A nanobody against a Methanobrevibacter zinc ribbon protein

The surface this nanobody covers is a group of helices rich in aspartate and glutamate, together with the loop at the target's C-terminal end. The target is the viral late gene transcription factor 3 zinc ribbon domain-containing protein from Methanobrevibacter. All structures and binding effects here are computed rather than measured, so they may be mistaken.

Target sequence: MNELMCEMCGSNMLTREGGFYVCQACGTKFPANDSPSGGNQQNNDDGSSSELDNLYELARRANENGDSDFAYKYYSEILIKNPNDWEAQFYAGFFRAYSYDFLDERGIDEFYSSIASAVSIVESLDDVEEKKEAIGIFTDETLGLVENYYTSYSEELEYEGPDGEYYAWYINVLLELSYLLNNYGDLVENVTDDSYNDSVDAWIYSIDIHTPLYKHIGFFDMGEHDKYIDTYVEKIHQYNPDYVKPRPKKIFGII

Starting nanobody: ELQLVESGGGLVQAGGSLTVSCAASGFTFSRKAMGWSRQAPGKERELVAGITRGGNTYYADTVKGRFTISRDNAKNTLYLQMNSLKPEDTAMYYCARSNSHFIDELEYYPYWGQGTQVTVSG

Structure prediction before any mutation:
């Protein structure tokens, strides 16, 4: 079957408008890669620029719709054409993480690598306001991704209980989300003159994720977790000396 | 400087509806979990509702199904829509900011405003 379909909404109601197909259901434009001998020579002197602008529009629409597979595809195509684009570098990794059926340590590490690459691009920028915008986006989306998976995985952990087949797996992945936030905070601390606020937000959230896990962590491991957490409390105190970490909820039913 | 300013309180008849709101400033509102607590005369402060940064909600059993917490991150504003009000809902209502992502315990909310009075008659 050679029927054209809108990649955004699945409609087959496409019309040809110059160098593009336009979906009549959702209005999305797709490049029409037809014969070079056709009367459709809309490739301007800067055709890559026009094609790139259309890719950004497609990527941002997929982003807004939460369509992880298409967002990943379009941001990856942007990176081929513009490899130093922090938006595409960050969001390709972000939507890759959402494309896994189950996000685990490997997927979390892949996402962190994408964040680190995007932050490296941002650090090289001259425009301070663009840096602040980018870091704000990275922080909001990273915290949002962690919140999404924390909500799901902590609920599953409580359902599993200590005898469950996946009990240790959920504990480990929740710890990895905590470590992601700590590493993220360390990464962005000095990128701008106020990005330490983004770091403090991430470090606090990491402590919040880590603290409830104490009731699932073996008694002999608690000292190592305390040391790890106290390192980040000390870092938070450099910027917010009144911060008080939450205490673990009481362990009820000693057994 | 962190500020939480409640408004919209007043006198309402039993069975009526009222919306209170909270203007927040001095922090990145969109990144913080928020909530509402209340204190009736002679009683301890109690948690009424909470909302995460991502929009997940918590309600105390006494208000579940009648109250709706919401947030507008573009306006840095927290809302509490209160329907089917009862005389027992009479209290000072406090906007609260969590110091964590948790929303379901009063101890997570160390920062709160001056409050707005809601009085339900009849």
């Amino acid at each position: 079957m050679n029927e054209l379909m809108c990649e955004m909404c699945g409609s087959n109601m496409l019309t040809r408008e110059g160098g593009f197909y336009v979906c009549q259901a959702c209005g999305t434009k797709f490049p029409a890669n037809d014969s070079p001998s056709g009367g459709n020579q809309q490739n301007n002197d800067d055709g890559s620029s026009s094609e790139l602008d259309n890719l950004y529009e497609l990527a941002r629409r997929a982003n807004e719709n939460g369509d992880s597979d298409f967002a990943y595809k379009y941001y990856s195509e942007i990176l081929i054409k513009n490899p130093n684009d922090w938006e595409a570098q960050f969001y390709a990794g972000f939507f890759r993480a959402y494309s896994y059926d189950f996000l685990d340590e490997r997927g979390i590490d892949e996402f962190y690598s994408s964040i680190a690459s995007a932050v490296s691009i941002v650090e090289s920028l001259d425009d301070v306001e663009e840096k602040k915008e980018a870091i704000g986006i990275f922080t909001d989306e990273t915290l949002g991704l962690v919140e999404n998976y924390y909500t799901s995985y902590s609920e599953e952990l409580e359902y599993e209980g200590p005898d469950g087949e996946y009990y240790a797996w959920y504990i480990n992945v929740l710890l990895e989300l905590s470590y992601l936030l700590n590493n993220y905070g360390d990464l962005v601390e000095n990128v701008t003159d106020d990005s330490y606020n983004d770091s403090v937000d991430a470090w606090i959230y990491s402590i919040d994720i880590h603290t409830p896990l104490y009731k699932h962590i073996g008694f002999f491991d608690m000292g190592e977790h305390d040391k790890y957490i106290d390192t980040y409390v000390e870092k938070i105190h450099q910027y917010n000396p009144d911060y008080v970490k939450p205490r673990p909820k009481k362990i009820f039913g000693i057994i | 400087e962190l500020q939480l300013v409640e408004s919209g309180g007043g006198l309402v008849q039993a069975g009526g509806s009222l919306t209170v709101s909270c203007a927040a400033s001095g922090f990145t509102f969109s990144r913080k979990a928020m909530g509402w607590s209340r204190q009736a005369p002679g009683k301890e402060r109690e948690l009424v509702a909470g909302i995460t940064r991502g929009g997940n909600t918590y309600y105390a059993d006494t208000v579940k199904g009648r109250f709706t917490i919401s947030r507008d991150n573009a306006k840095n504003t927290l809302y509490l829509q209160m329907n089917s009000l009862k005389p027992e809902d009479t209290a000072m209502y406090y906007c609260a900011r969590s110091n964590s992502h948790f929303i379901d315990e009063l101890e997570y909310y160390p920062y709160w405003g001056q409050g707005t009075q809601v009085t339900v008659s009849g």

Numbering runs sequentially along each chain, with no antibody scheme. Every mutation is in the nanobody, and residues numbered above 122 belong to the target. Each design is built on and compared with the template, meaning the best design so far. Initially that is the starting nanobody, which has no reliable placement on the target.

The first design changes His101 to Tyr and Phe102 to Lys in CDR3, and it ranks worse. One ring grows while its neighbor becomes a flexible, charged chain. Neither version has a trustworthy pose, so contacts cannot explain the result.

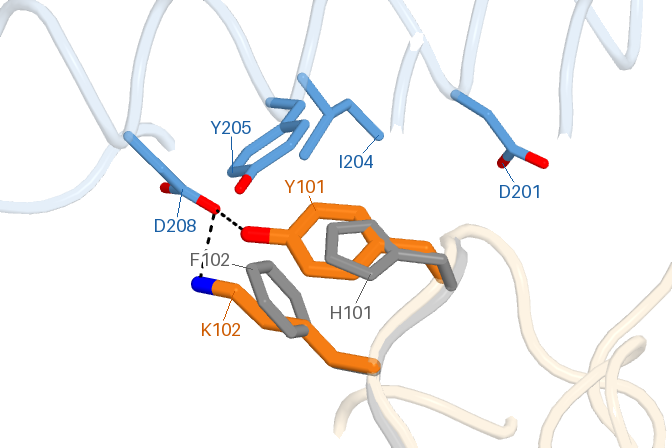
His101 to Tyr and Phe102 to Lys, with the old binder overlaid on the new pose, old side chains gray, new ones orange, and target Asp201, Ile204, Tyr205 and Asp208 blue. Dashes in these pictures mark polar contacts in a single prediction; the text counts only contacts that most of the models share.

Mutating Lys32 to Tyr in CDR1 is disfavored by the calculation. Giving up a positive charge may be costly against an acidic target, but with the placement still uncertain, that is only a guess.

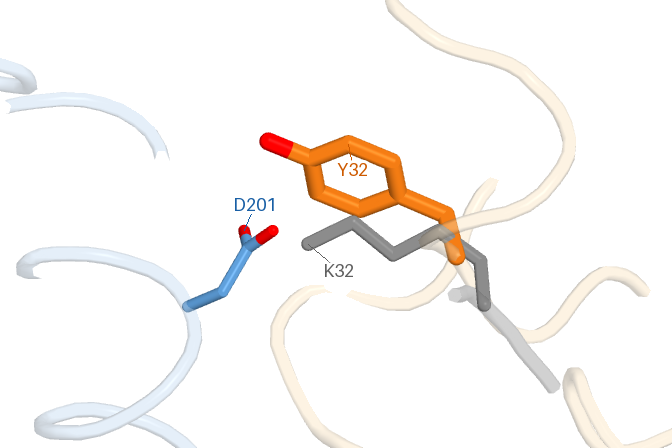
Lys32 to Tyr, shown with target Asp201.

Changing Asn99 to Gln and Phe102 to Leu, both in CDR3, is expected to enhance affinity greatly. The nanobody now has a well-defined pose. Gln99 rests against target Tyr243 and hydrogen bonds to the backbone of Val244, while Leu102 lies against target Asp208. Glutamine's extra methylene may let its amide reach the loop, and leucine may fit more easily than a phenyl ring, but the credit cannot be divided. This design becomes the template.

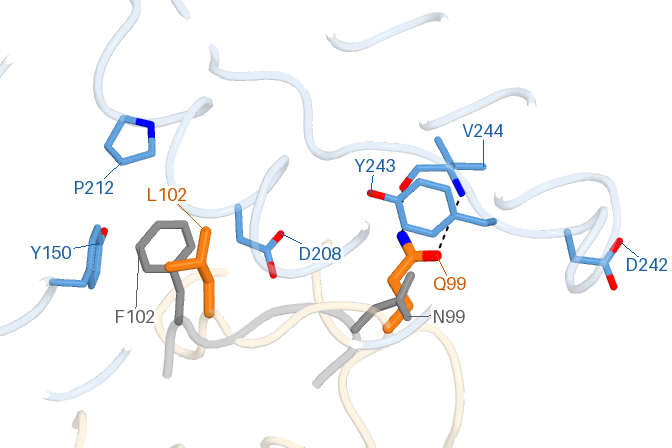
Asn99 to Gln and Phe102 to Leu, with target Tyr150, Asp208, Tyr243 and Val244.

With Leu102 to Lys, the nanobody is predicted to bind far worse. Leucine's contact with target Asp208 might suggest room for a salt bridge, yet lysine leaves the whole pose uncertain. A nearby acid is evidently not enough to make a position suit a positive charge.

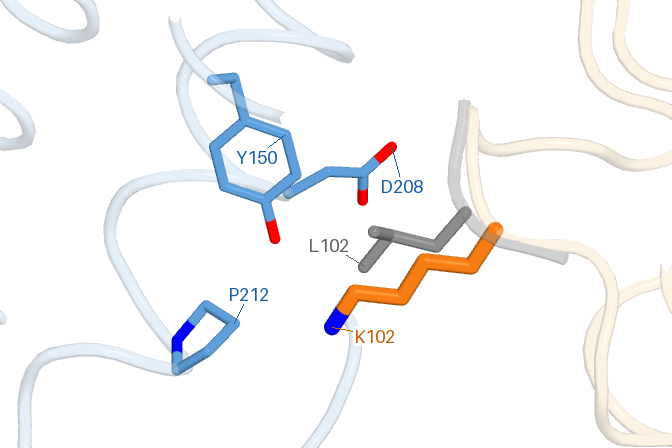
Leu102 to Lys beside target Tyr150, Asp208 and Pro212.

Mutating Gln99 to Tyr ranks far worse. Glutamine touches target Tyr243 and bonds to the Val244 backbone, whereas the tyrosine design has no dependable placement. The rigid ring probably cannot put its hydroxyl where the amide sits.

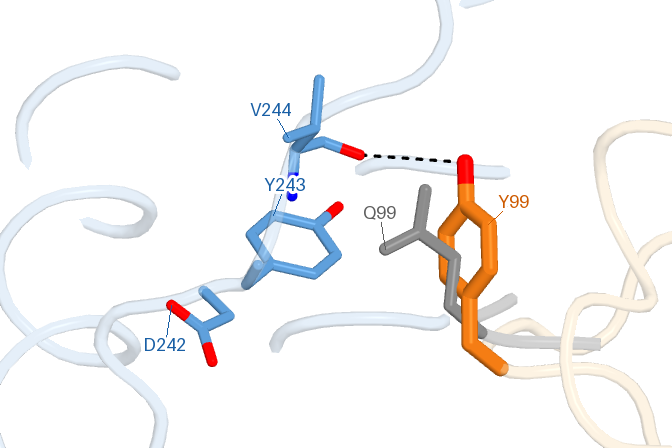
Gln99 to Tyr near target Asp242, Tyr243 and Val244.

Pairing Lys32 to Tyr with Asn56 to Arg, in CDR2, is strongly disfavored. Lys32 forms a salt bridge with target Asp201, while tyrosine finds no consistent partner. Arg56 trades asparagine's hydrogen bond to target Thr151 for a salt bridge with Glu147 and a hydrogen bond to Asn148. The pose moves, adding a hydrogen bond from Ser100 to target Asp208 and contact between Leu102 and target Tyr150. The lost Asp201 bridge may outweigh these gains, though this pair cannot establish that.

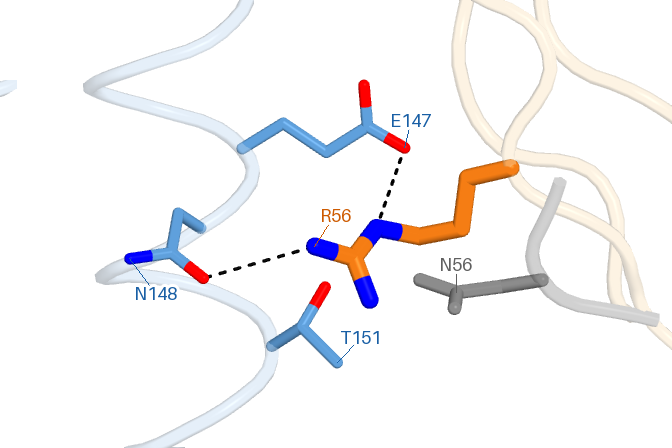
Asn56 to Arg with target Glu147, Asn148 and Thr151.

On its own, Lys32 to His is expected to reduce affinity. Histidine, shorter and mostly neutral, only grazes target Asp201 where lysine forms a salt bridge. In CDR3, His101 also loses its hydrogen bond to the Asp201 backbone and its contact with target Ile204. Lys32 may therefore help seat the neighboring loop as well as pair with the acid.

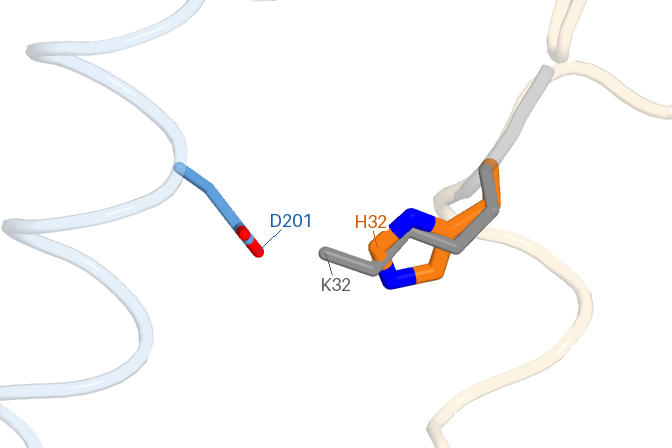
Lys32 to His next to target Asp201.

The design with Gln99 to Leu is predicted to bind much worse. Leucine is similar in size but cannot make the side-chain hydrogen bond to the target's Val244 backbone, and the pose again becomes unreliable. Together with the tyrosine result, this suggests that the position needs a polar group at a particular reach.

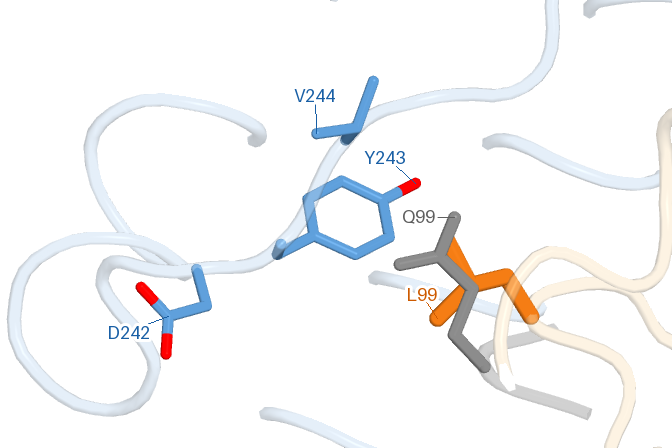
Gln99 to Leu alongside target Asp242, Tyr243 and Val244.

Changing Asn56 to Tyr leaves the ranking essentially unchanged. The hydrogen bond to target Thr151 gives way to one with Asn148, and the ring lies across Glu147 and Thr151. It looks like an even trade, and the template keeps Asn56.

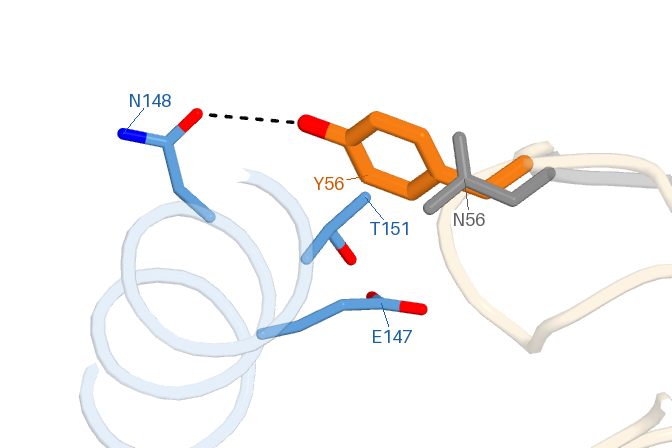
Asn56 to Tyr with target Glu147, Asn148 and Thr151.

Mutating His101 to Ile is expected to reduce affinity sharply. Histidine hydrogen bonds to the backbone of target Asp201 and nestles against Ile204 and Tyr205. Isoleucine, in a shifted pose, contacts Tyr150, Tyr205 and Asp208. Its backbone still bonds to Asp208, and Ser100 gains a bond there too. The likely cost is losing a flat ring that can both pack and hydrogen bond.

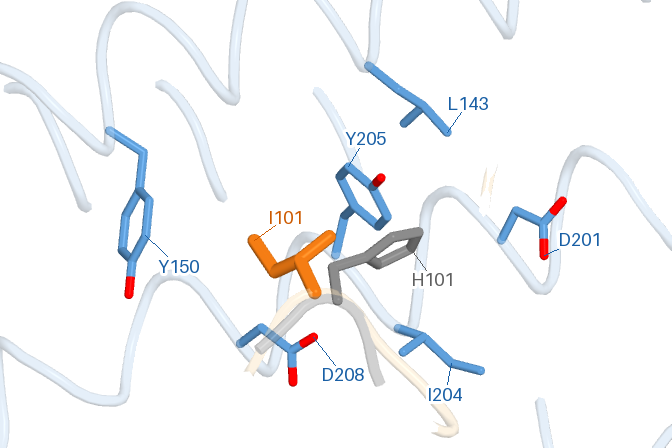
His101 to Ile among target Tyr150, Asp201, Ile204, Tyr205 and Asp208.

In CDR1, Arg31 to Lys ranks worse. Arginine forms salt bridges with target Asp140, Asp198 and Asp201, bonds to the Gly136 backbone and touches Thr139. Lysine retains only the Asp198 bridge. Elsewhere, Arg53 leaves target Leu143, while Thr52, Leu102 and Glu107 pick up target Glu147, Tyr150 and Arg247, respectively. The charge is the same, so the difference probably lies in the broad guanidinium group, which can engage several partners at once.

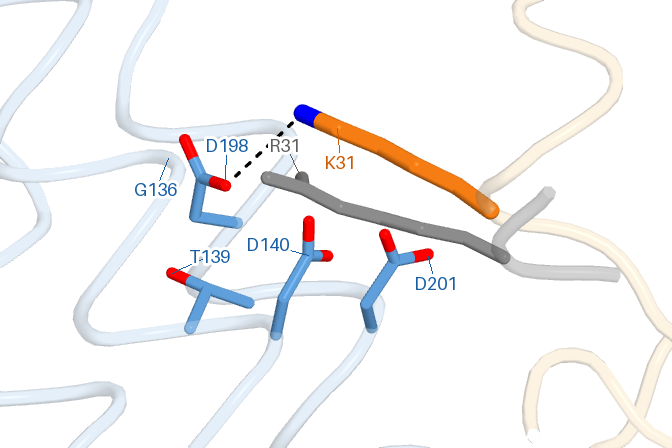
Arg31 to Lys with target Gly136, Thr139, Asp140, Asp198 and Asp201.

In CDR2, Arg53 to Lys is heavily disfavored by the calculation. Arginine bridges target Asp140 and Glu147, bonds to the Asp140 backbone and lies along Leu143. Lysine merely brushes this stretch of helix, apparently lacking the reach and hydrogen-bonding geometry to span it.

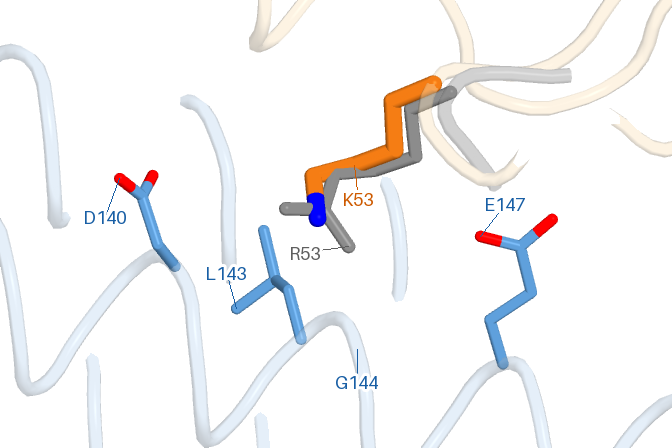
Arg53 to Lys facing target Asp140, Leu143, Gly144 and Glu147.

Next door, Gly54 to Phe is predicted to bind better. Glycine offers a backbone hydrogen bond to target Glu147, whereas phenylalanine covers Asp140, Leu143, Gly144 and Glu147. Target Gly144 has no side chain, which plausibly leaves a shallow hollow for the ring. The pose adjusts so that Arg53 gains a salt bridge with target Asp201, Thr52 meets Glu147 and Ser100 bonds to Asp208. Arg31 gives up target Thr139 and Asp140, and Arg53 leaves Leu143. Phe54 joins Gln99 and Leu102 in the template.

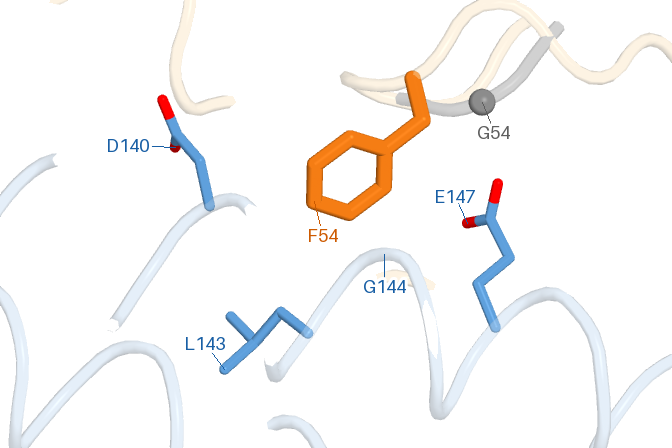
Gly54 to Phe facing target Asp140, Leu143, Gly144 and Glu147.

Combining Arg53 to Lys with Ser100 to Asn ranks far worse. Lysine keeps the salt bridge to target Asp140 but loses the one to Asp201. In CDR3, Asn100 preserves serine's hydrogen bond to target Asp208 and adds packing, and the Leu102 backbone also bonds to that acid. Lysine is the likelier cause, given its earlier effect alone, though Asn100 is not tested separately.

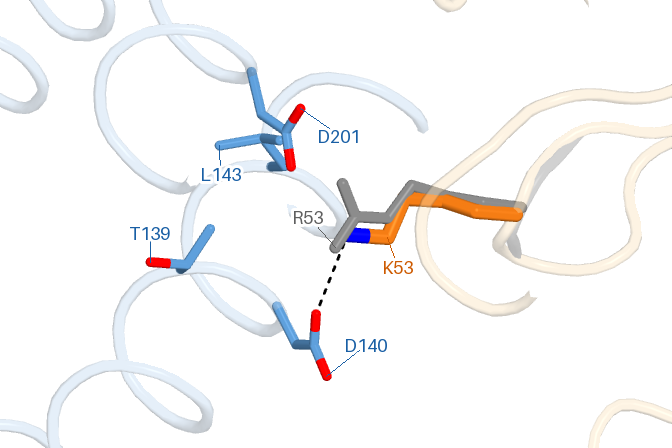
Arg53 to Lys with target Thr139, Asp140, Leu143 and Asp201.

Mutating Thr52 to Asn in CDR2 is expected to reduce affinity. Both residues hydrogen bond to target Glu147, but only threonine also sits snugly against it. Phe54 loses contact with target Asp140, Arg31 exchanges target Asp201 for Asp140 and the Gly136 backbone, and Leu102 moves from target Tyr150 to Pro246. Threonine's compact, branched shape may help hold CDR2 in register.

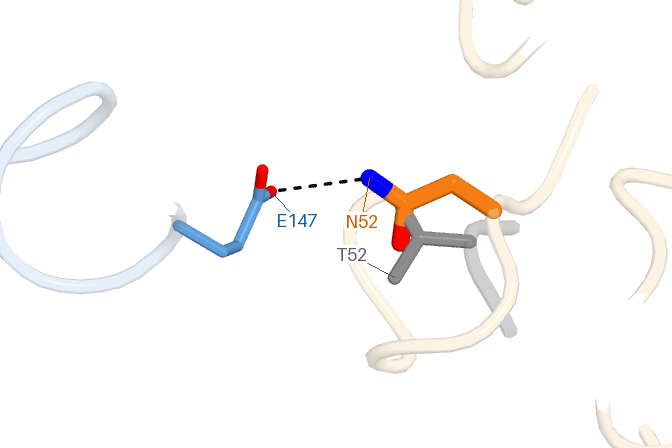
Thr52 to Asn beside target Glu147.

A design carrying Phe54 to Pro and Leu102 to Val is disfavored. Of the target patch under the phenyl ring, proline reaches only Glu147. Valine stays on target Asp208 but swaps Tyr150 for Gly253 and Ile255. As the nanobody shifts, Thr52 loses target Glu147 and Arg53 loses Asp201, while Arg31 picks up Gly136, Thr139 and Asp140. Uncovering the helix is a plausible cause, but either mutation could contribute.

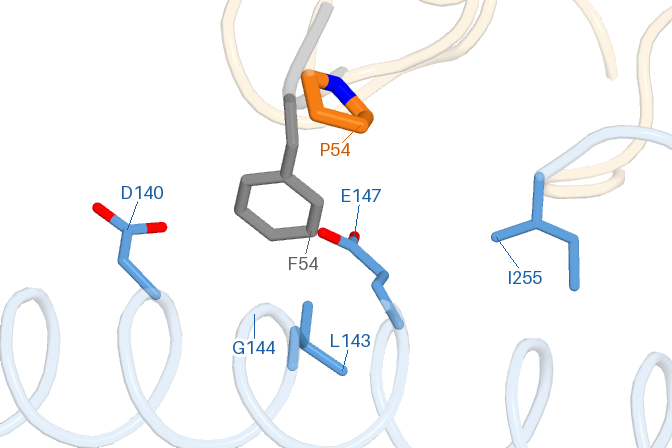
Phe54 to Pro with target Asp140, Leu143, Gly144 and Glu147.

Changing Leu102 to Gly ranks better. Leucine contacts target Tyr150 and Asp208, whereas glycine only skims Asp208, Ile254 and Ile255. The gains appear elsewhere: Ile103 makes a backbone-to-backbone hydrogen bond with target Ile254, Tyr58 settles against that same residue, and Gln99 packs against target Val244. Glycine's small size and flexibility may let CDR3 and the target's tail draw together. The template takes Gly102.

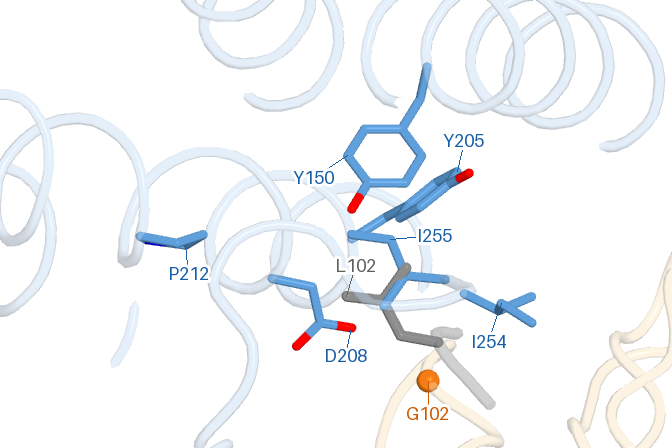
Leu102 to Gly among target Tyr150, Asp208, Ile254 and Ile255.

That template is the best design overall. It differs from the start by Gly54 to Phe, Asn99 to Gln and Phe102 to Gly, ranks far better, and has a confidently predicted interface.

Final nanobody: ELQLVESGGGLVQAGGSLTVSCAASGFTFSRKAMGWSRQAPGKERELVAGITRFGNTYYADTVKGRFTISRDNAKNTLYLQMNSLKPEDTAMYYCARSQSHGIDELEYYPYWGQGTQVTVSG

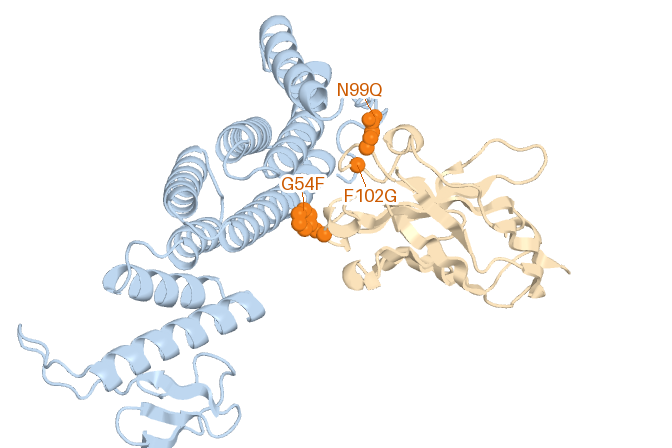
The whole final complex, with the target pale blue, the nanobody pale orange and the side chains that differ from the start as orange spheres.

Against the target's acidic helices, the predictions favor positive side chains of a particular shape. The nanobody's Arg31 pairs with target Asp198 and Asp201, Lys32 with Asp201, and Arg53 with Asp140 and Asp201. Beside them, the calculation prefers a broad ring at 54 over target Gly144 and a threonine at 52 against Glu147. Position 56 is more tolerant, accepting asparagine or tyrosine about equally.

In CDR3, the predictions favor side chains that both pack and hydrogen bond to the target's backbone, namely Gln99 at Val244 and His101 at Asp201, followed by glycine at 102. Ser100 bonds to target Asp208. Tyr58 of CDR2, together with Ile103, Asp104, Glu105 and Tyr108, holds the target's C-terminal loop, with Asp104 forming a salt bridge to Lys250, although no design tests alternatives at these loop-holding positions.

The changes to avoid, as modelled, are lysine for arginine at 31 or 53, a ring in place of Lys32, asparagine at 52, leucine or tyrosine at 99, isoleucine at 101 and lysine at 102. Positive charge alone is not enough: the predictions favor side chains with the reach and shape to meet specific acids, and a CDR3 that leaves room for the target's tail.